# Antibody substitutions against a DUF4426 protein

The target is a DUF4426 domain-containing protein from Porticoccaceae, and the binder is an antibody Fv.

Target sequence: MKNKANWSCLGLLIAALWSAHGAWAEDRPFREFGDYRVYYSAFNSSFVDPDIAATYEIVRGRDRGLINIAVVPMGTMGGRPAQVSGHVSNIFAQRQKLDFFEVREGDAVYYLAPFRFEHEDSLTFNVTVKPAPDLPSYTLSFQKTFYRDR

Starting antibody: VH: QVQLVQSGGGVVQPRRSLRLSCAASGFTFSSYNMHWVRQAPGKGLEWVAVIRYKRGSTYYADSVKGRFTVSRDNSKNTLYLQMNSLRAEDTSVYYCAREQGSSPGFFRFGTYLDTWGQGTLVTVSS VL: QPVLTQPPSASGSPGQRVTISCSGSSSNFGDLFVNWYQQLPGTAPKLLIYSNNKRPSGVPDRFSGSKSGTSASLAISGLQSEDEAVYYCAALVPGEDDYFVFGGGTKLTVL

Predicted starting complex, target first:
Amino acid sequence: MKNKANWSCLGLLIAALWSAHGAWAEDRPFREFGDYRVYYSAFNSSFVDPDIAATYEIVRGRDRGLINIAVVPMGTMGGRPAQVSGHVSNIFAQRQKLDFFEVREGDAVYYLAPFRFEHEDSLTFNVTVKPAPDLPSYTLSFQKTFYRDR
Amino acid sequence: QVQLVQSGGGVVQPRRSLRLSCAASGFTFSSYNMHWVRQAPGKGLEWVAVIRYKRGSTYYADSVKGRFTVSRDNSKNTLYLQMNSLRAEDTSVYYCAREQGSSPGFFRFGTYLDTWGQGTLVTVSS
Amino acid sequence: QPVLTQPPSASGSPGQRVTISCSGSSSNFGDLFVNWYQQLPGTAPKLLIYSNNKRPSGVPDRFSGSKSGTSASLAISGLQSEDEAVYYCAALVPGEDDYFVFGGGTKLTVL
């Protein structure tokens, strides 16, 4: 781990605390399902640190993406283990299965799945989350356009 | 306190070589990616190279690929830039800089250069 | 060719607010995180803003950053004579080979 976010001073703690919680948890879109928030994001695989990608055997590439799902109980800060599945489709309804794998960062748990895309590909993600064995499954959908890196 | 102190600049003829050094103190050097950035006289900043700490992987700007080599010696807390086959357009002030990231997880959200050396001038002149 | 475009110059009087824009031509600019660096005459660049809108310790809160779509902005309120400098936006552009890219720089003159 590179040295943590910034090394903030006390006089700016309110703004720094807002920033230091990481835009990741507070700025990410989510859907609420029962007593859970499900955070979701999709991005080019090139945003993964190369050394971390090697650790998790993530293929980075110009036409490769990753979707991240975190299942967070209401009133808590970190994701918990859950069943996560789904697919992604293009405008021609061609599907790719999302093969999610579990990632742990400290006590928090989240799920990543790789997908491929073409330049200017408008993709629709459909994700099913079962937060606990005794709870129903919930679904969410979102769309994002992807561009190849140069 | 975090500090980067540079040395090794000077005047050199075209097609010759020069090695720059950047000595680090005040932090665990071996845990940081390190960069070189240059600035031609009267011009803007141009990124040159990075060396990553974990595997020593290196990446270069197209303008210097094949001619410049970035390296590090963690036992001496020192970053190096070996510049071969120098050209007039390589004339610049060269800065070393330490990389920071705003997120320690999988993702490089907000990589930035938080500490810079003082710069060293390299003049390539016949 | 540069990915990040800045106006070459900007000016303002003491006490005023000035903004400096940084626009990206890449379709992926919306996913990038923009940094701002201040370079006072004859000195090394200094980090001013990181991750679009965050300030490192020691940078006054009259400096602020924002980003929307394909454009980022640095705002300086309460302009002071010591703010006369060149300001660069920058970002890591991830790919097979990573690059840092700097904008062309904006020379700020305090009138």

The site includes the target's stretch from Phe43 to Ile52, which mixes hydrophobic residues with the acidic Asp49 and Asp51, and strands carrying Val103, Glu105, Tyr110 and Leu112. All structures and effects here are computed, and none rests on a binding measurement.

Antibody residues are numbered sequentially along each chain. Each variant is built on and compared with the reference, the best design up to that point.

## The heavy-chain loops and their light-chain neighbours

What happens when heavy-chain R55N, Y59F and F107R are combined with light-chain N28S?

Result: Computed binding goes down, and the variant has no reliable pose. In the reference, Phe107 of CDR-H3 rests against target Phe43 and Val48, a greasy surface that should suit arginine poorly. Light-chain Asn28 hydrogen-bonds to target Tyr147 and Asp149, which a shorter serine may not reach. Neither change can be blamed alone.

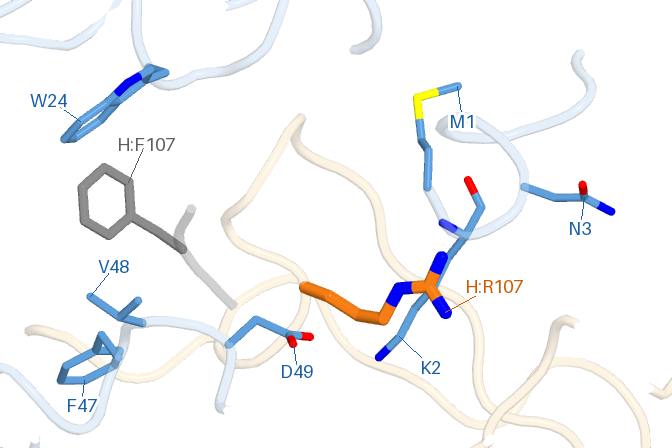
Heavy-chain F107R is overlaid on the reference pose near target Trp24, Phe47 and Val48, with the old side chain gray, the new one orange and the target blue. In every panel, a dashed line is a polar contact in that particular model; the text counts only contacts that most of the models share.

How does heavy-chain R108L fare alongside light-chain S27I, D31I and S57T?

Result: Predicted affinity is lower, and the antibody's placement becomes uncertain. Heavy-chain Arg108 hydrogen-bonds to the backbone of target Ser46, and light-chain Asp31 forms a salt bridge with target Lys144. Hydrocarbon side chains can supply neither interaction, a plausible cause that this group cannot confirm.

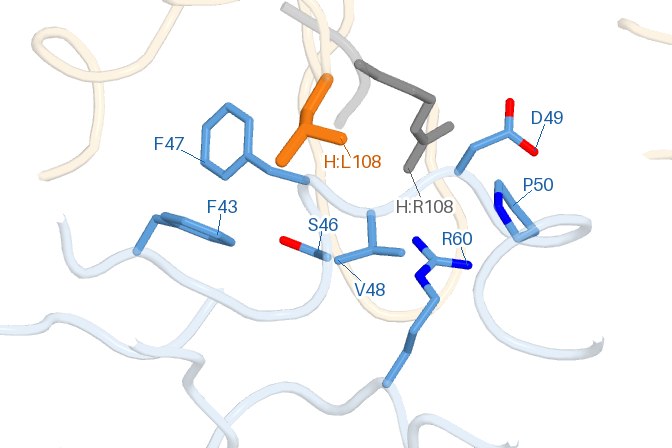
Heavy-chain R108L is overlaid on the reference pose beside target Ser46, Phe47, Asp49 and Arg60.

What does light-chain S57R, in CDR-L2, do alone?

Result: Computed binding is essentially unchanged, although the variant's pose is doubtful. Ser57 has no lasting contact with the target, so there may be little to lose here. The reference is kept.

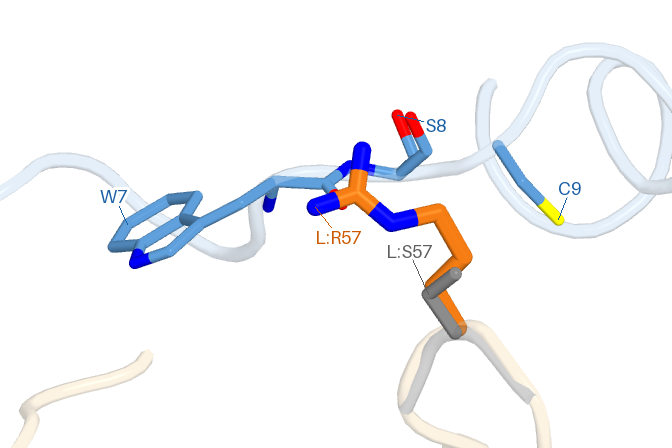
Light-chain S57R is overlaid on the reference pose with target Trp7, Ser8 and Cys9.

What follows from heavy-chain Y32D, N33D, Y59H and S102N together?

Result: The set is expected to reduce affinity, and no dependable pose emerges. Tyr32 of CDR-H1 lies against target Asn3 and hydrogen-bonds to it, while the other replaced residues touch the target lightly or not at all. Losing that ring, or adding negative charge near an acidic site, could be responsible.

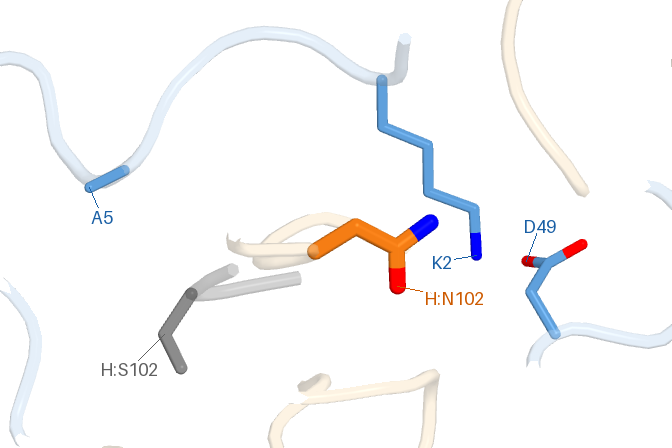
Heavy-chain S102N is overlaid on the reference pose with target Lys2, Ala5 and Asp49.

What is the effect of light-chain P94A in CDR-L3?

Result: Predicted affinity is lower, with the binding geometry unresolved. Pro94 sits against target Ser46 and Phe47. Proline offers a nonpolar ring and restrains the backbone, so alanine probably gives up both packing and loop shape.

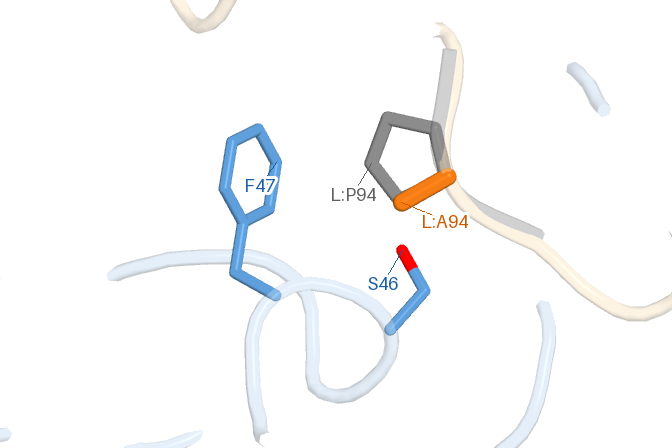
Light-chain P94A is shown with target Ser46 and Phe47.

How does heavy-chain S103K, in CDR-H3, compare?

Result: Computed binding goes up, and this variant becomes the reference. Neither serine nor lysine holds a steady target contact, so direct contacts do not explain the gain. The pose shifts: heavy-chain Phe109 now meets target Phe43, while light-chain Asn28 loses its hydrogen bond to the backbone of target Tyr147.

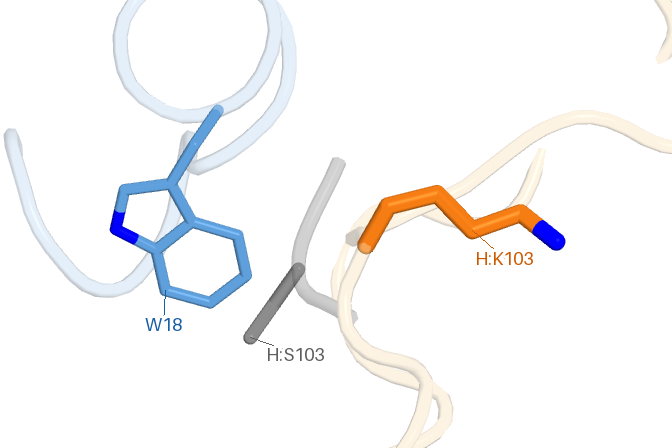
Heavy-chain S103K is shown with target Trp18.

## CDR-H2, CDR-H3 and the light-chain edge

With Lys103 carried forward, what does heavy-chain K54I do?

Result: This substitution is expected to reduce affinity, and it leaves the pose uncertain. Lys54 of CDR-H2 lies against target Asp51. Even without a salt bridge, a positive side chain probably suits that acidic neighbour better than a branched hydrocarbon does.

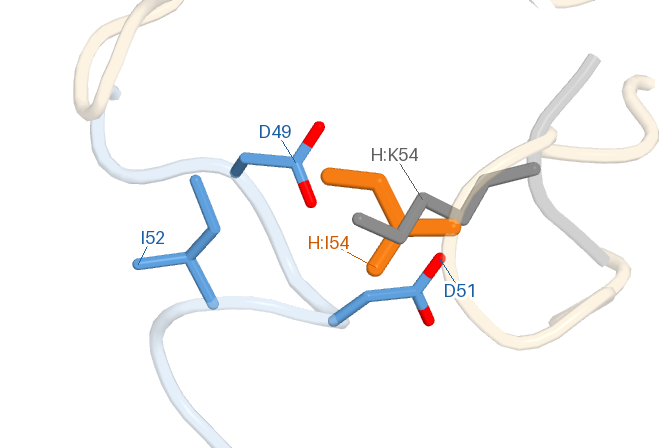
Heavy-chain K54I is shown near target Asp49, Asp51 and Ile52.

What comes of heavy-chain F106W in CDR-H3?

Result: Predicted affinity stays about level, so the reference stands. Phe106 nestles among target Val48, Ile52, Tyr56, Ile58, Val103 and Leu112. In a shifted pose, tryptophan gives up Val48, Tyr56 and Ile58, reaches Phe43, Asn68, Glu105 and Tyr110, and adds a backbone-mediated hydrogen bond with Glu105. Meanwhile, heavy-chain Phe107 and Phe109 lose packing, which may cancel these gains.

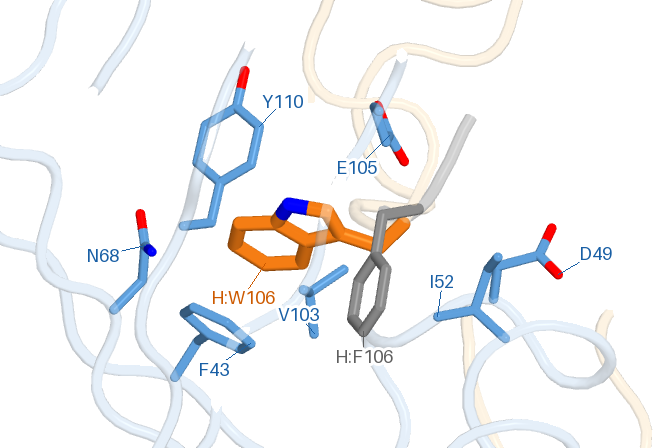
Heavy-chain F106W is shown among target Phe43, Ile52, Asn68, Val103, Glu105 and Tyr110.

How does the antibody respond to light-chain S27D in CDR-L1?

Result: Computed binding hardly moves, and serine is retained. Both side chains lean on target Tyr147, suggesting that this contact accepts a small polar residue with or without a negative charge.

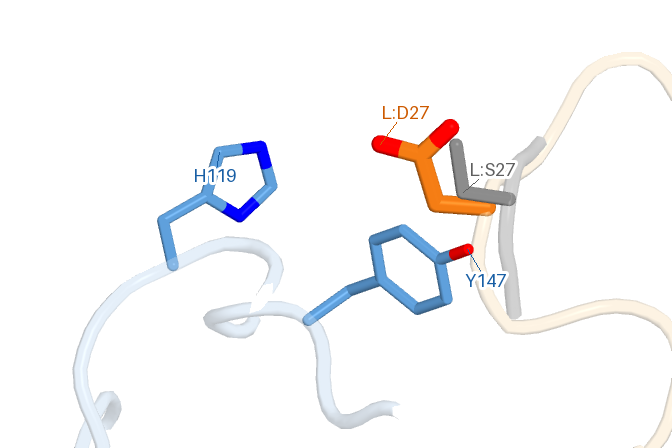
Light-chain S27D is shown with target His119 and Tyr147.

What happens with heavy-chain F107W and R108N plus light-chain N53K and P94T?

Result: Predicted affinity is far lower, and no trustworthy pose is found. In this reference, heavy-chain Phe107 contacts target Phe43, Val48, Tyr110 and Leu112, while Arg108 runs along target Ser46 to Pro50. A bulkier ring next to a much shorter side chain could upset that fit. Light-chain Pro94 is also lost, so the causes cannot be separated.

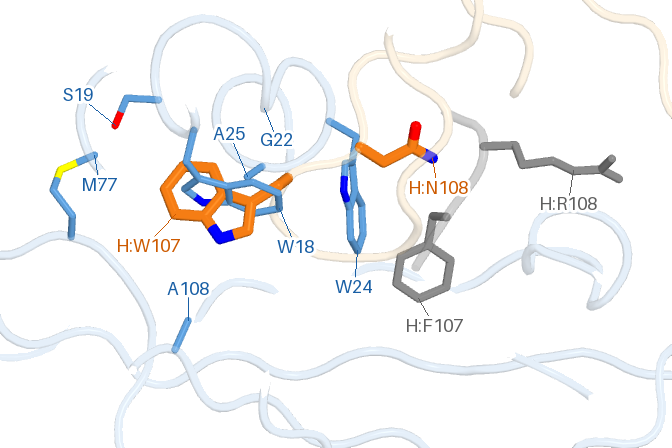
Heavy-chain F107W and R108N are overlaid on the reference pose, with target Trp18, Trp24 and Met77 among the residues drawn.

What about heavy-chain K103W and G105W with light-chain Y50F and P94W?

Result: Computed binding goes down, and the complex cannot be placed reliably. Heavy-chain Gly105 only grazes target Asp49 and Ile52, while heavy-chain Lys103 and light-chain framework Tyr50 have no stable partner. The tryptophans may crowd the loops, but this variant also removes Lys103 and Pro94, each favored in an earlier single substitution.

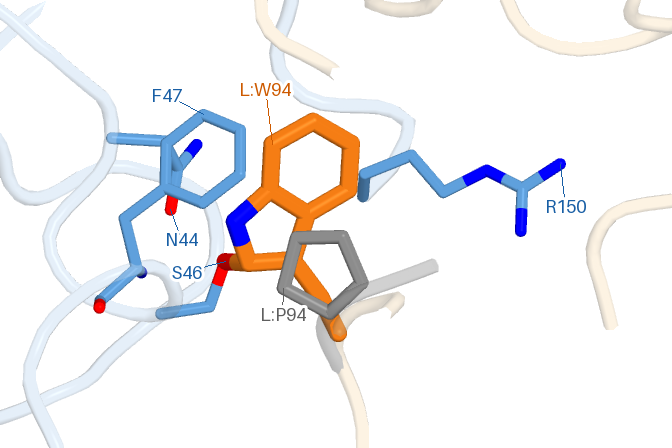
Light-chain P94W is shown with target Asn44, Ser46, Phe47 and Arg150.

## CDR-L2

What is the effect of light-chain K54I?

Result: Predicted affinity is lower, and the pose is poorly defined. This lysine rests on target Ala23, a contact that alone hardly explains the drop. Its charge may suit the nearby target Glu26 and Asp27, though no salt bridge is modelled.

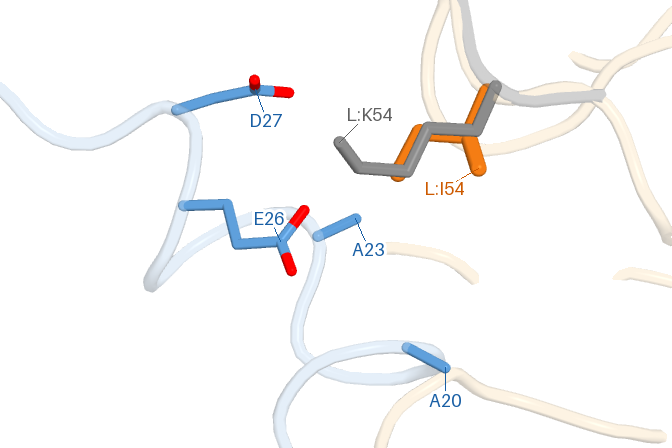
Light-chain K54I is overlaid on the reference pose near target Ala23, Glu26 and Asp27.

How does light-chain S51L fare?

Result: The change is expected to reduce affinity. Serine just brushes target Ala23, whereas leucine settles against target Leu10 as the pose moves. Light-chain Asn28 regains hydrogen bonds, but heavy-chain Phe109 leaves target Trp24 and Phe43, and light-chain Lys54 leaves Ala23. The new hydrophobic contact apparently costs more elsewhere than it returns.

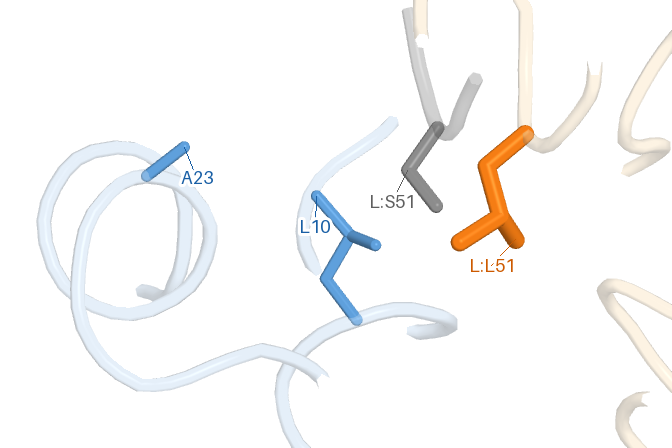
Light-chain S51L is shown with target Leu10 and Ala23.

## CDR-H3 and CDR-L1

What does heavy-chain F109V do?

Result: Computed binding is much the same, and the reference remains. Phe109 touches target Trp24, Phe43 and Phe47, while valine, in an altered pose, keeps only Phe47. The aromatic ring therefore seems to contribute little overall despite its contacts.

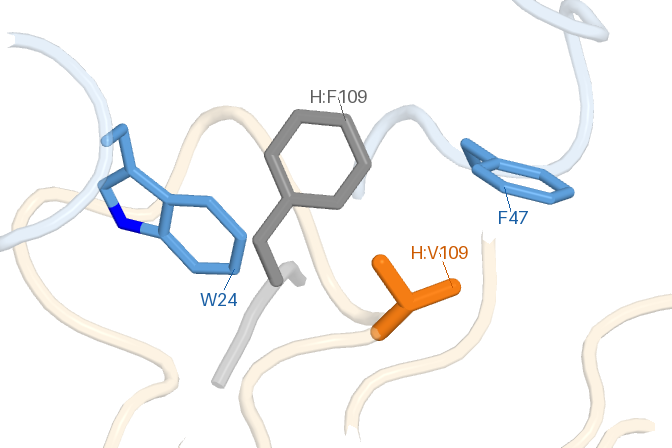
Heavy-chain F109V is shown with target Trp24 and Phe47.

What follows when heavy-chain G105R and F106W join light-chain L32A and F33Y?

Result: The combination is expected to enhance affinity and becomes the reference. Heavy-chain Arg105 lies along target Glu105 with a backbone-mediated hydrogen bond, and Trp106 repeats its earlier contacts. Light-chain Ala32 rests on target Phe47, which leucine only skimmed, while Tyr33 trades target Trp24 for faint contact with Asp27 and Arg28. As the pose shifts, heavy-chain Pro104 gains target Tyr110, and Phe109 loses Trp24 and Phe43.

F106W alone was neutral, so the gain presumably needs at least one companion. Arginine beside a glutamate is chemically attractive, but no variant isolates it.

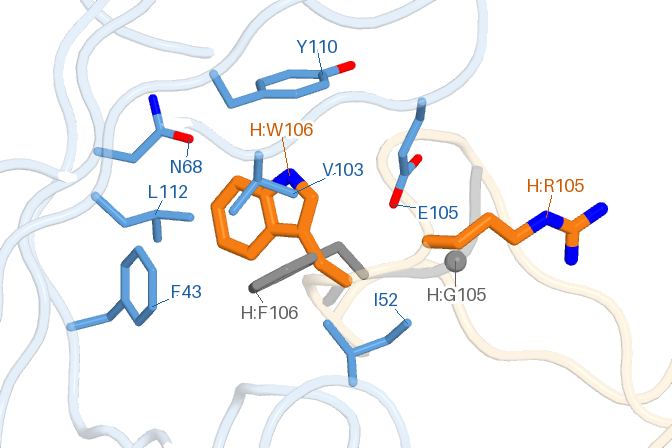
Heavy-chain F106W and G105R are shown with target Phe43, Ile52, Val103, Glu105, Tyr110 and Leu112.

With those substitutions carried forward, how does heavy-chain F109G compare?

Result: Computed binding goes up sharply, giving a new reference. Phe109 has no steady partner by now, and glycine only brushes target Phe47, but light-chain Asn28 gains packing against that ring. Removing an idle side chain may make room or let CDR-H3 relax. Valine was tested on a different reference, so the benefit could reflect either glycine's flexibility or the changed surroundings.

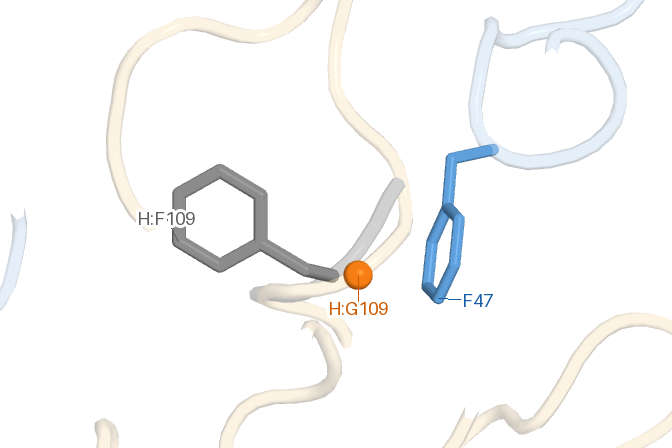
Heavy-chain F109G is shown beside target Phe47.

What is the effect of heavy-chain P104I?

Result: Predicted affinity is lower, so proline stays. Isoleucine keeps the contact with target Tyr110 and adds one with target Arg28, so lost contacts do not explain the decline. Proline may instead help hold CDR-H3 in shape.

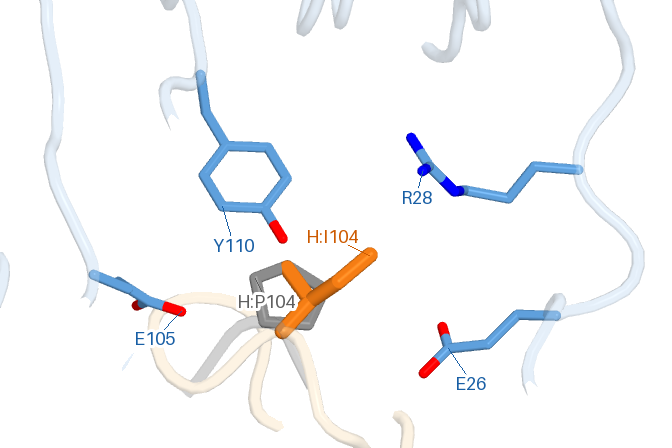
Heavy-chain P104I is shown with target Glu26, Arg28, Glu105 and Tyr110.

## What the target wants

The best design carries heavy-chain S103K, G105R, F106W and F109G with light-chain L32A and F33Y. Its predicted affinity is far higher than that of the starting antibody, and its interface is modelled with confidence.

Final antibody: VH: QVQLVQSGGGVVQPRRSLRLSCAASGFTFSSYNMHWVRQAPGKGLEWVAVIRYKRGSTYYADSVKGRFTVSRDNSKNTLYLQMNSLRAEDTSVYYCAREQGSKPRWFRGGTYLDTWGQGTLVTVSS VL: QPVLTQPPSASGSPGQRVTISCSGSSSNFGDAYVNWYQQLPGTAPKLLIYSNNKRPSGVPDRFSGSKSGTSASLAISGLQSEDEAVYYCAALVPGEDDYFVFGGGTKLTVL

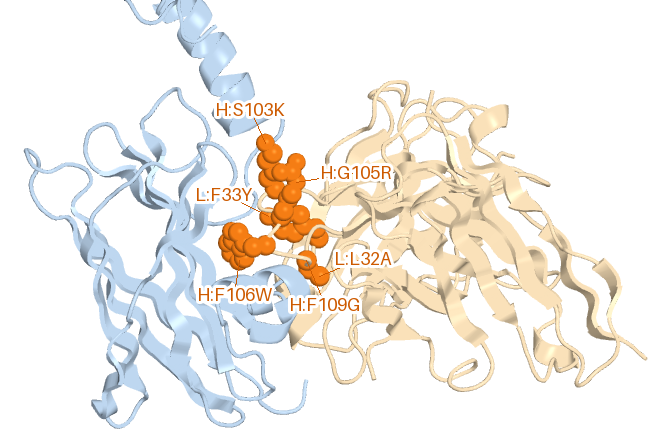
The whole final complex shows the target in pale blue and the antibody in pale orange, with side chains that differ from the start as orange spheres.

The predictions favor an interface centred on CDR-H3. An aromatic residue at heavy-chain 106 covers the target patch around Ile52, Val103 and Leu112, and Phe107 meets target Phe43 and Phe47. Heavy-chain Arg105 lies against target Glu105, and Arg108 hydrogen-bonds to the backbone of target Ser46 and Phe47, although neither arginine was tested alone. Lysine at heavy-chain 103, proline at 104 and glycine at 109 appear to help indirectly.

The target's Asp49 and Asp51 suit positive side chains, supplied by heavy-chain Arg52, Lys54 and Arg55. On the light chain, Asn28, Asp31, Ala32 and Pro94 gather around target Phe47, and Asp31 also pairs with target Lys144.

The predictions disfavor replacing light-chain Pro94 or heavy-chain Pro104, swapping either chain's Lys54 for isoleucine, and placing leucine at light-chain 51. Here, extra hydrophobic contact does not reliably raise computed binding, and removing an unused side chain can.